A nanobody against Halomonas LolA

The surface that this nanobody covers on LolA, an outer membrane lipoprotein carrier protein from Halomonas, is built from strands, their connecting loops and short helical stretches. It mixes hydrophobic side chains with a few charged ones. All structures here come from computation, and every gain, loss or lack of change is likewise an estimate, not a measurement.

Target sequence: MRYSLLALLLTVSLAATASDTETAPNVGTGSGANASLDLAELSQRLSEKAPECVEFQQQRWLADLGTQVDSQGYFQRQPQGFIWQTLAPVNDRVVLTPDNPDLPPGLKTMLPVLSGLLQGNWASLEQHFSIDLQGSIKQWNTTLTPSDDVVSERLEQIQLNGADRIDQLHLDFRNGDRLMLELSAVSCSDVIGQGSGEQPANDASDTPQEAQGRYQ

Starting nanobody: QVQLVESGGGSVQAGGSLRLSCAASGNISSVFLYGWFRQGPGKEREGVASIGVGDDKTYYTDSVKGRFTISQDNAKNTIYLQMNSLKPEDTAMYFCAGLTASKPGDPFGGYEYYWGRGTQVTVSS

Modelled complex:
């Protein structure tokens, strides 16, 4: 009887029992305290709350050298991509849109993935990734594993977590590099114009000692 | 384009020292990290040491820690590798590398490696 109570707990279990061979499609009626998180619902909420401007802190592990490079900046959403502004360690501005002819081929191939991830349009990503979503709408995490050869040639997996917004993104690259982004929403008026890069007219940067080129 | 020219290689007996230099020129304002790699006979190329241009952060592979020191002179655009207590296992072609990014800071942006032609280091027992 007391042991039966333990068995009853297991039976209340979601066990759905045949669970020995239980396959994933959880139209589970056994949603106890942890309601299943719906990918489409999460994607819609992230898309609705996607900020126009985001500050980032980036850490990239360089497998070839066994070292880490840190960078920081912001990005601004565009209709079909982003303007990606790095402020440190170098000042660099990239227009990450499909119509930019200067994008490297690898980055151009990955732009739809990046755009879908960061704008919360994850439904389109299911064509290219196996998506494992866990947690709740208020604290979720997900793992994306490439399911096509083009993405898989460069990327081993993507992991994200967040709440109302995407807070962190982790990328494992096929070459052994790893990248982590920490993201914070920010007012565009607080960031736009930083590192504009048109400072050719900025004489303060032309001093030989400062020779900003030393770090650029 | 970034050009890297190594010098300072040569032959030395075990326990000896050598100092490698790497002169960087060209469009180096976009270089944020320099590194030394080596390739020994019949071996794959491996990273040896690196230094961040802006922050001077250094890294060393385990087999050279305490024996090798990377440094830079940004006024001369030159990177150094001081190699002490050399062992026969350190025999390799040594390459200087510079990392530039056409797209630094994007999640999928690659870094470009620019390579010197190498300088031979031979350590006899």
């Amino acid at each position: 009887m007391r042991y039966s109570l333990l068995a009853l707990l297991l039976t209340v279990s979601l066990a759905a029992t045949a669970s020995d061979t239980e396959t994933a499609p959880n139209v589970g009626t056994g949603s106890g305290a942890n309601a299943s998180l719906d990918l489409a619902e999460l994607s819609q909420r992230l898309s609705e709350k996607a900020p126009e401007c985001v500050e980032f802190q980036q850490q990239r592990w360089l497998a070839d050298l066994g070292t880490q490079v840190d960078s920081q900046g912001y990005f601004q959403r565009q209709p079909q991509g982003f303007i990606w502004q790095t402020l440190a360690p170098v000042n660099d501005r990239v227009v990450l849109t499909p119509d930019n002819p200067d994008l490297p081929p690898g980055l151009k191939t990955m732009l739809p993935v990046l755009s879908g991830l960061l704008q919360g349009n994850w439904a389109s990503l299911e064509q290219h990734f196996s998506i494992d979503l866990q947690g709740s709408i208020k604290q979720w995490n997900t793992t994306l594993t490439p399911s096509d050869d083009v993405v898989s040639e460069r990327l081993e997996q993507i992991q994200l977590n967040g709440a109302d917004r995407i807070d962190q993104l982790h990328l494992d690259f096929r070459n052994g590099d790893r990248l982590m982004l920490e993201l914070s929403a920010v007012s565009c008026s607080d960031v736009i114009g930083q590192g504009s890069g048109e400072q050719p007219a900025n004489d303060a940067s032309d001093t030989p000692q400062e020779a900003q080129g030393r770090y650029q | 384009q970034v050009q890297l020219v190594e010098s300072g290689g040569g032959s030395v007996q075990a326990g000896g020292s050598l100092r490698l230099s790497c002169a960087a020129s060209g469009n180096i304002s976009s270089v944020f990290l320099y590194g030394w790699f080596r390739q020994g006979p019949g071996k794959e190329r491996e990273g040896v040491a690196s230094i961040g241009v802006g922050d001077d952060k250094t890294y060393y592979t385990d087999s050279v820690k305490g024996r090798f020191t990377i440094s830079q002179d940004n006024a001369k655009n030159t990177i150094y590798l001081q190699m002490n207590s050399l062992k026969p296992e350190d025999t390799a072609m040594y390459f200087c590398a510079g990392l530039t990014a056409s797209k630094p800071g994007d999640p999928f942006g690659g870094y470009e490696y620019y390579w010197g032609r190498g300088t031979q280091v031979t350590v006899s027992s």

Residues are numbered sequentially along each chain, not by an antibody scheme. At the start, the binder's CDR3 reaches target W84, L114 and F173, CDR1 touches target V69, and CDR2 and framework F37 meet the stretch from target D64 to T67. Each round mutates the best design so far, called the parent. All mutations are in the binder.

The first round makes F108I in CDR3. The phenylalanine lies against target M110, L114, L155, L171 and F173, with a hydrogen bond between its backbone and target R154. The change is predicted to be tolerated, without gain, so the parent stays. In a shifted pose, the isoleucine meets target W84, L114 and L179, suggesting that one set of hydrophobic contacts can substitute for another.

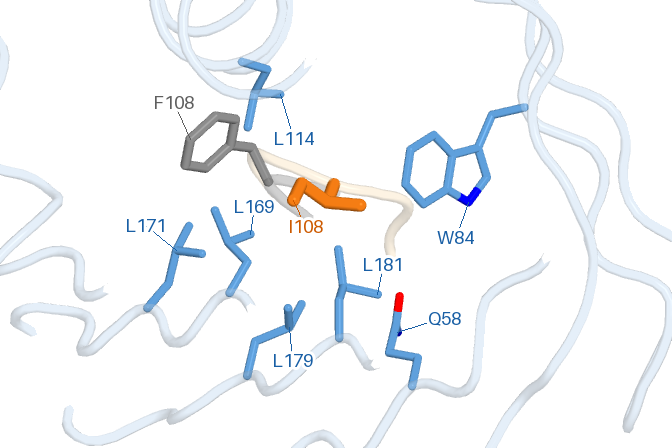
F108I near target W84, L114 and L179, with the old side chain gray, the new one orange and target residues blue. Dashes in these pictures mark polar contacts in a single prediction; the text counts only contacts that most of the models share.

S50D alters a CDR2 serine that only grazes target L65 and T67. Predicted binding is weaker, and the serine is retained. The variant cannot be placed on the target with confidence, so any explanation is tentative, but a carboxylate beside a leucine may lose water without finding a partner.

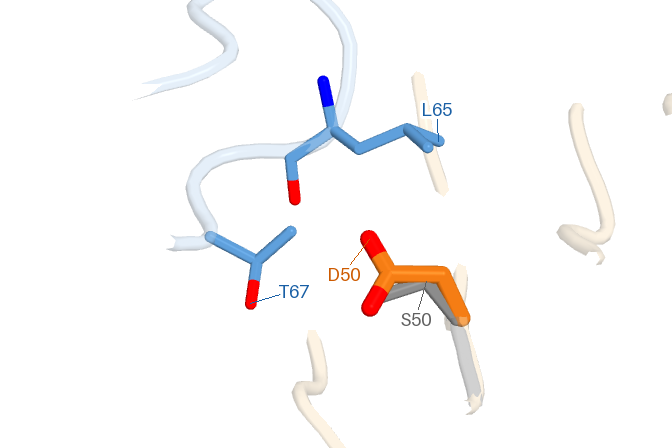
S50D laid onto the earlier design's pose, with target L65 and T67.

P107L replaces a CDR3 proline resting on target W84 and L114. The predicted effect is positive, and the variant becomes the parent. Leucine has the same two partners, so the contacts alone do not explain the gain. It may fill the hydrophobic space better or free the loop from proline's backbone constraint.

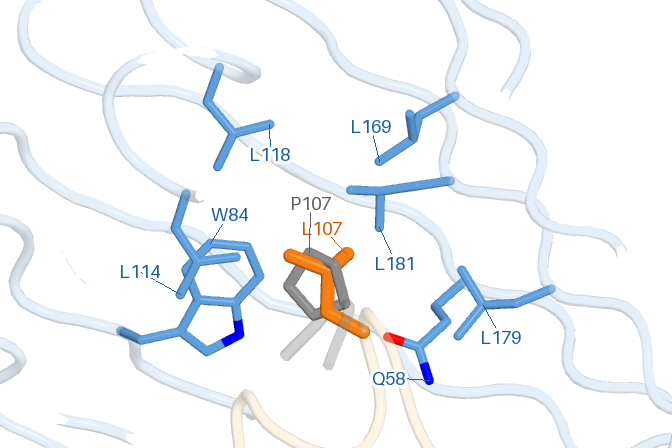
P107L among target residues including W84, L114 and L179.

In CDR2, Y59T removes a tyrosine that in this parent leans on target G66. The mutation is expected to enhance affinity and is carried forward. The pose shifts, and the threonine settles against target T67. A short side chain may let CDR2 fit this stretch more closely than a large ring does.

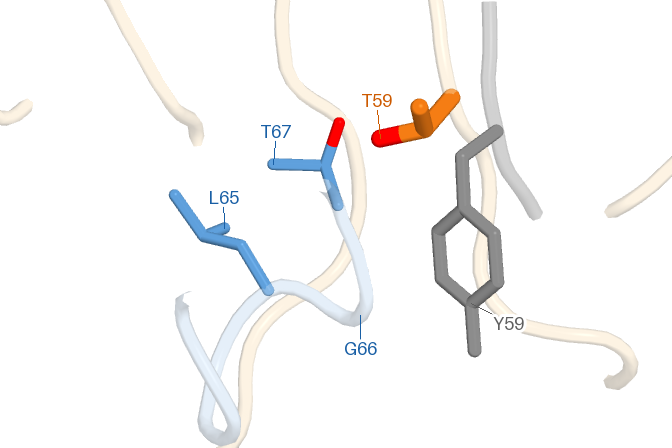
Y59T beside target L65, G66 and T67.

G54S/G109F/G110L replaces three glycines together. G54 in CDR2 and G110 in CDR3 have no lasting contact, while G109 just brushes target R154 and F173. This variant is predicted to bind more tightly and takes over as parent. In a new pose, binder S54 touches target Y215, F109 lies on target R60 and F173, and L110 covers target W84. Binder S102 also gains a backbone hydrogen bond to target D92. Burying more hydrophobic surface is a plausible cause, but no single mutation can be credited.

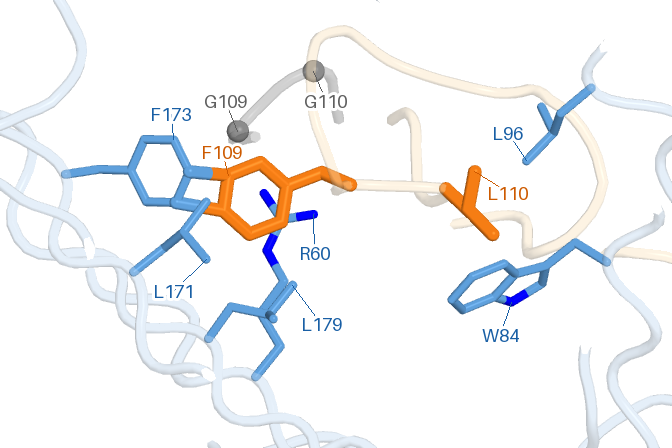
G109F and G110L with the old binder laid onto the new pose, near target R60, W84 and F173.

Y113D changes a CDR3 tyrosine that hydrogen bonds to target D64 and rests against target L65. The predicted effect is strongly negative, and the parent stands. No reliable pose emerges. Aspartate would give up the ring's packing and could put a negative charge near target D64, either of which might contribute.

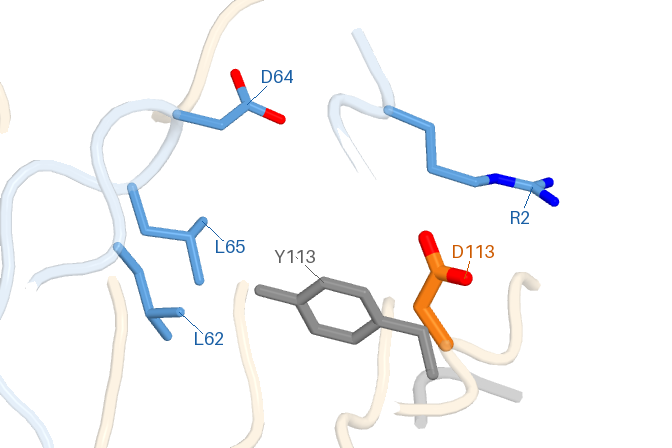
Y113D with target L62, D64 and L65.

The next round makes F32L in CDR1, where the ring sits on target V69, P89 and V90. Predicted binding is stronger, making this the new parent. Leucine keeps all three partners. Meanwhile binder A101 comes to rest on target T86, binder S102 adds a hydrogen bond to target D92, and binder F109 reaches target F82. A smaller hydrophobic side chain here may allow CDR3 to seat better.

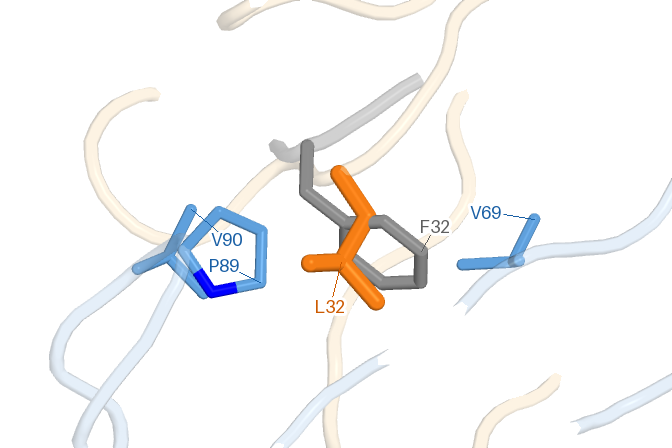
F32L against target V69, P89 and V90.

E112V replaces a CDR3 glutamate that forms a salt bridge with target R154. The mutation is expected to reduce affinity and is dropped. Valine finds no stable partner, and the pose moves. Binder Y111 gains hydrogen bonds to target Q58 and S71, but binder T59 loses one to the backbone of target L65. The missing charge pair and the rearrangement probably share the blame.

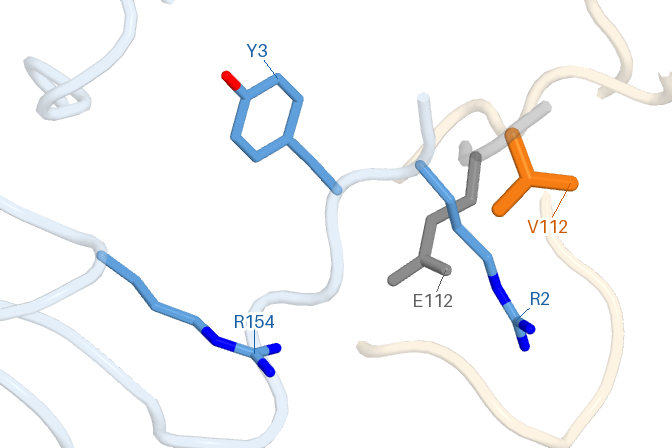
E112V with target R154, R2 and Y3.

L32M revisits the leucine on target V69, P89 and V90. Predicted binding is essentially unchanged, and leucine stays. Methionine reaches the same residues, as might be expected of a side chain of similar size and hydrophobicity.

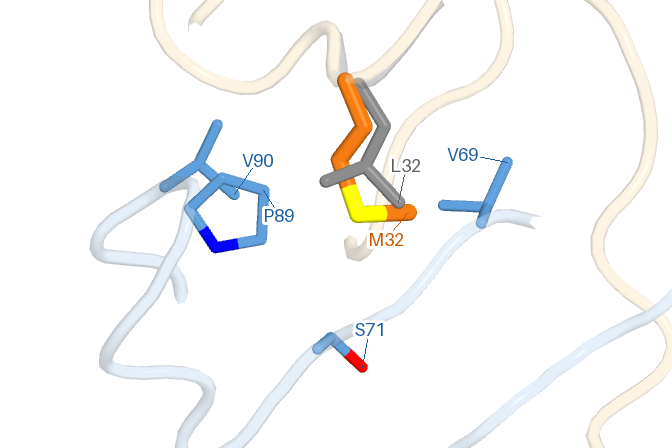
L32M with target V69, S71, P89 and V90.

L32A/S102R/Y113M alters that same leucine, the serine that hydrogen bonds to target D92 and touches target V94, and the tyrosine on target L65. The combination is predicted to be severely damaging and is discarded. In the shifted pose, binder A32 scarcely reaches target P89, R102 only skims target D92, and M113 has no consistent contact. Arginine forms no salt bridge despite the nearby acid. All three sites lose contacts, so this round cannot apportion the damage.

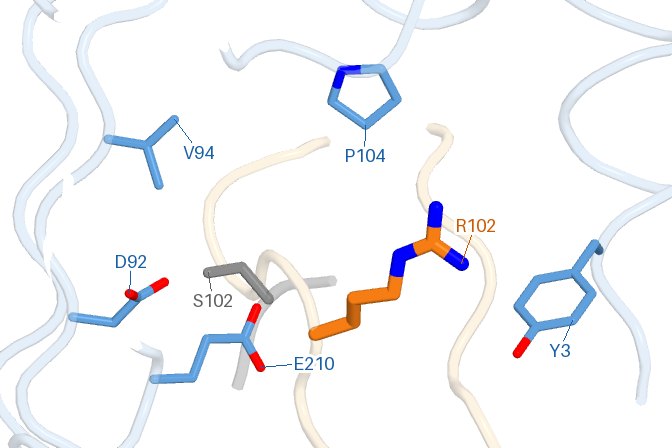
S102R, one of this round's mutations, near target D92, V94 and P104.

L32Y puts a phenol in place of the leucine on target V69, P89 and V90. The variant is predicted to bind more weakly and is set aside. Tyrosine keeps those partners, adds target S71 and hydrogen bonds to target T86. However, the pose shifts, parting binder F109 from target F82 and binder L110 from target L179. As with phenylalanine, a ring here seems to hinder the seating of CDR3, so a richer local contact need not improve the whole interface.

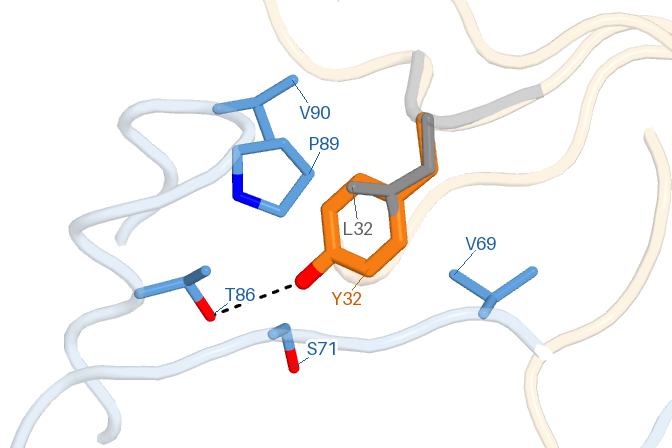
L32Y with target V69, S71, T86, P89 and V90.

A101K lengthens a CDR3 alanine tucked against target T86 and D92. Predicted binding is much weaker, and alanine remains. The lysine hydrogen bonds to target T86 and touches target D92 without a salt bridge. The binder moves, and its S102 loses the backbone hydrogen bond to target D92. The space is probably too tight for a long, charged side chain.

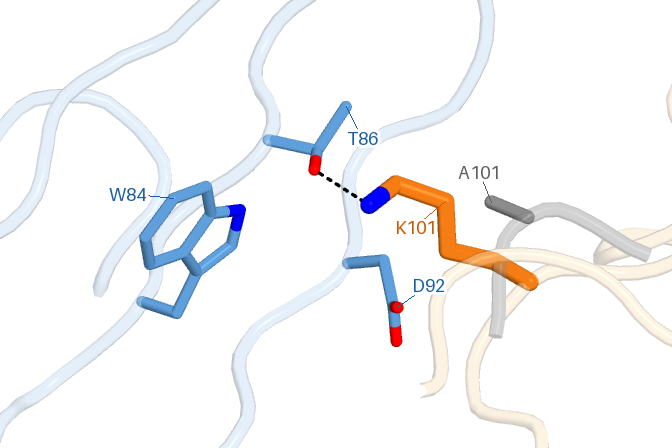
A101K with the old binder laid onto the new pose, near target W84, T86 and D92.

Y113M is next made alone, replacing the tyrosine on target L65. The predicted effect is negative, so the parent is unchanged. Methionine makes no persistent contact, the pose shifts, and hydrogen bonds from binder S102 and D106 disappear. Since neither methionine nor aspartate substitutes well, the ring likely helps position the loop. The decline is smaller than for L32A/S102R/Y113M, implying that at least one of the other two mutations adds harm there.

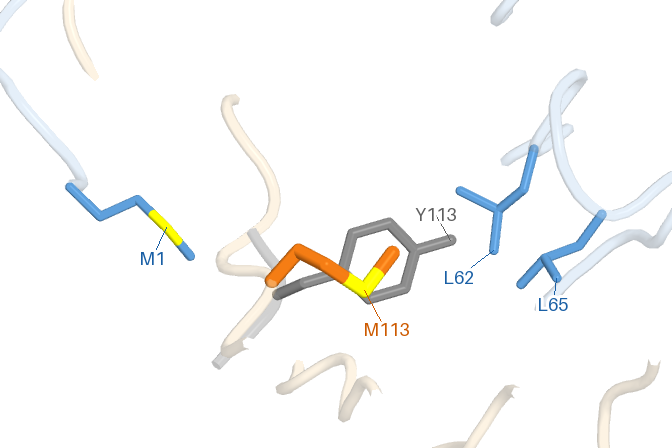
Y113M near target M1, L62 and L65.

E112F exchanges the glutamate paired with target R154 for an aromatic residue. It is predicted to be damaging and is not kept. Like valine, phenylalanine finds nothing to hold, and the pose moves, separating binder F108 from target L155. This position appears to suit an acid better than a hydrophobic side chain, small or large.

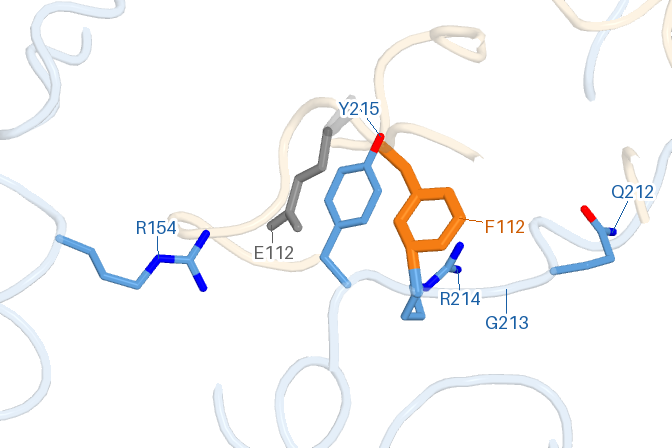
E112F with target R154 and the terminal residues Q212 to Y215.

S29G trims a CDR1 serine that lightly touches target V90. The predicted effect is neutral, and the parent is retained. Glycine is equally marginal, as fits a position at the rim. The salt bridge from binder E112 to target R154 also disappears, which cautions against attributing the results at position 112 to that bridge alone.

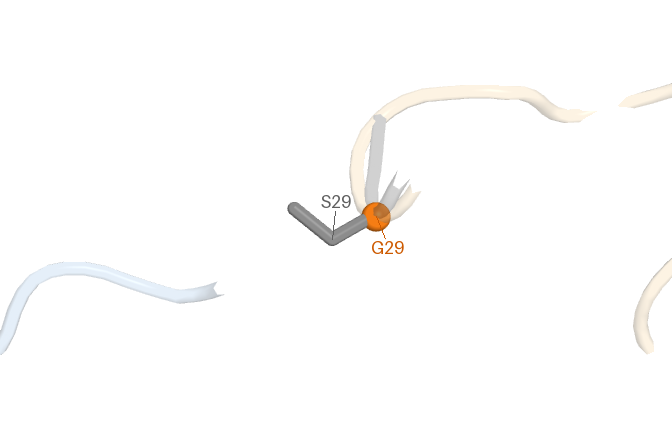
S29G, with no target residue close enough to be drawn.

D106S changes a CDR3 aspartate whose backbone hydrogen bonds to the backbone of target L107. The mutation is expected to reduce affinity and is left behind. Serine only grazes target L107 and M110, and binder A101, P104 and F109 each lose a contact. Because the original bond uses no side chain, the effect is probably indirect, with aspartate helping to shape the loop.

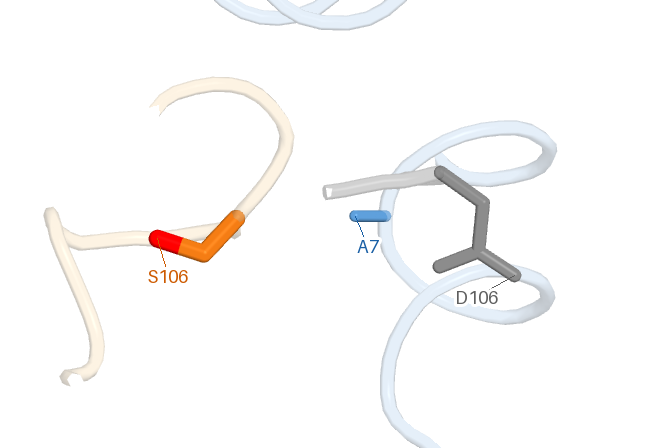
D106S with the old binder laid onto the new pose, alongside target A7.

The best design overall is the parent established by F32L, carrying F32L/G54S/Y59T/P107L/G109F/G110L. It is predicted to bind much more tightly than the starting nanobody, and its interface is modelled with confidence.

Final nanobody: QVQLVESGGGSVQAGGSLRLSCAASGNISSVLLYGWFRQGPGKEREGVASIGVSDDKTTYTDSVKGRFTISQDNAKNTIYLQMNSLKPEDTAMYFCAGLTASKPGDLFFLYEYYWGRGTQVTVSS

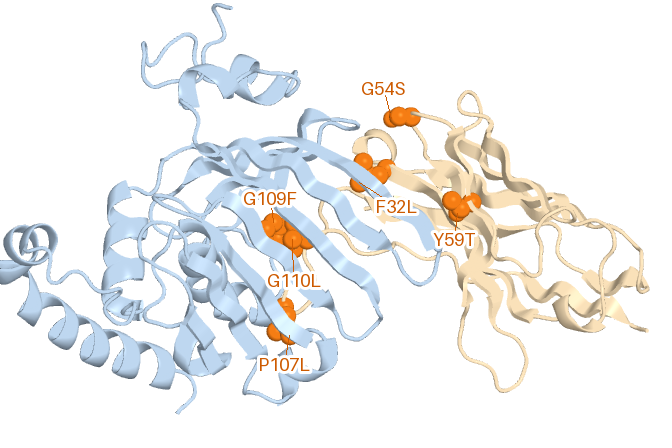
The final complex, with the target pale blue, the binder pale orange and side chains that differ from the start as orange spheres.

On this target, the predictions favor a hydrophobic run at binder positions 107 to 110. In the final model, binder L107 meets target M110 and V150, F108 meets target R154 and L155, F109 meets target F82, W84, L96 and L114, and L110 meets target W84 and L179. Around this core they favor leucine or methionine at binder position 32, on target V69, P89 and V90, and threonine at 59 and tyrosine at 113, both by target L65. They also favor keeping binder A101 small and retaining the acids D106 and E112. Binder S102 hydrogen bonds to target D92, although it is never varied alone.

The predictions argue against aromatic rings at binder position 32, aspartate at 50, lysine at 101, hydrophobic replacements at 112 and loss of the ring at 113. Above all, they favor side chains that fit their own site while leaving CDR3 seated on the target's hydrophobic surface.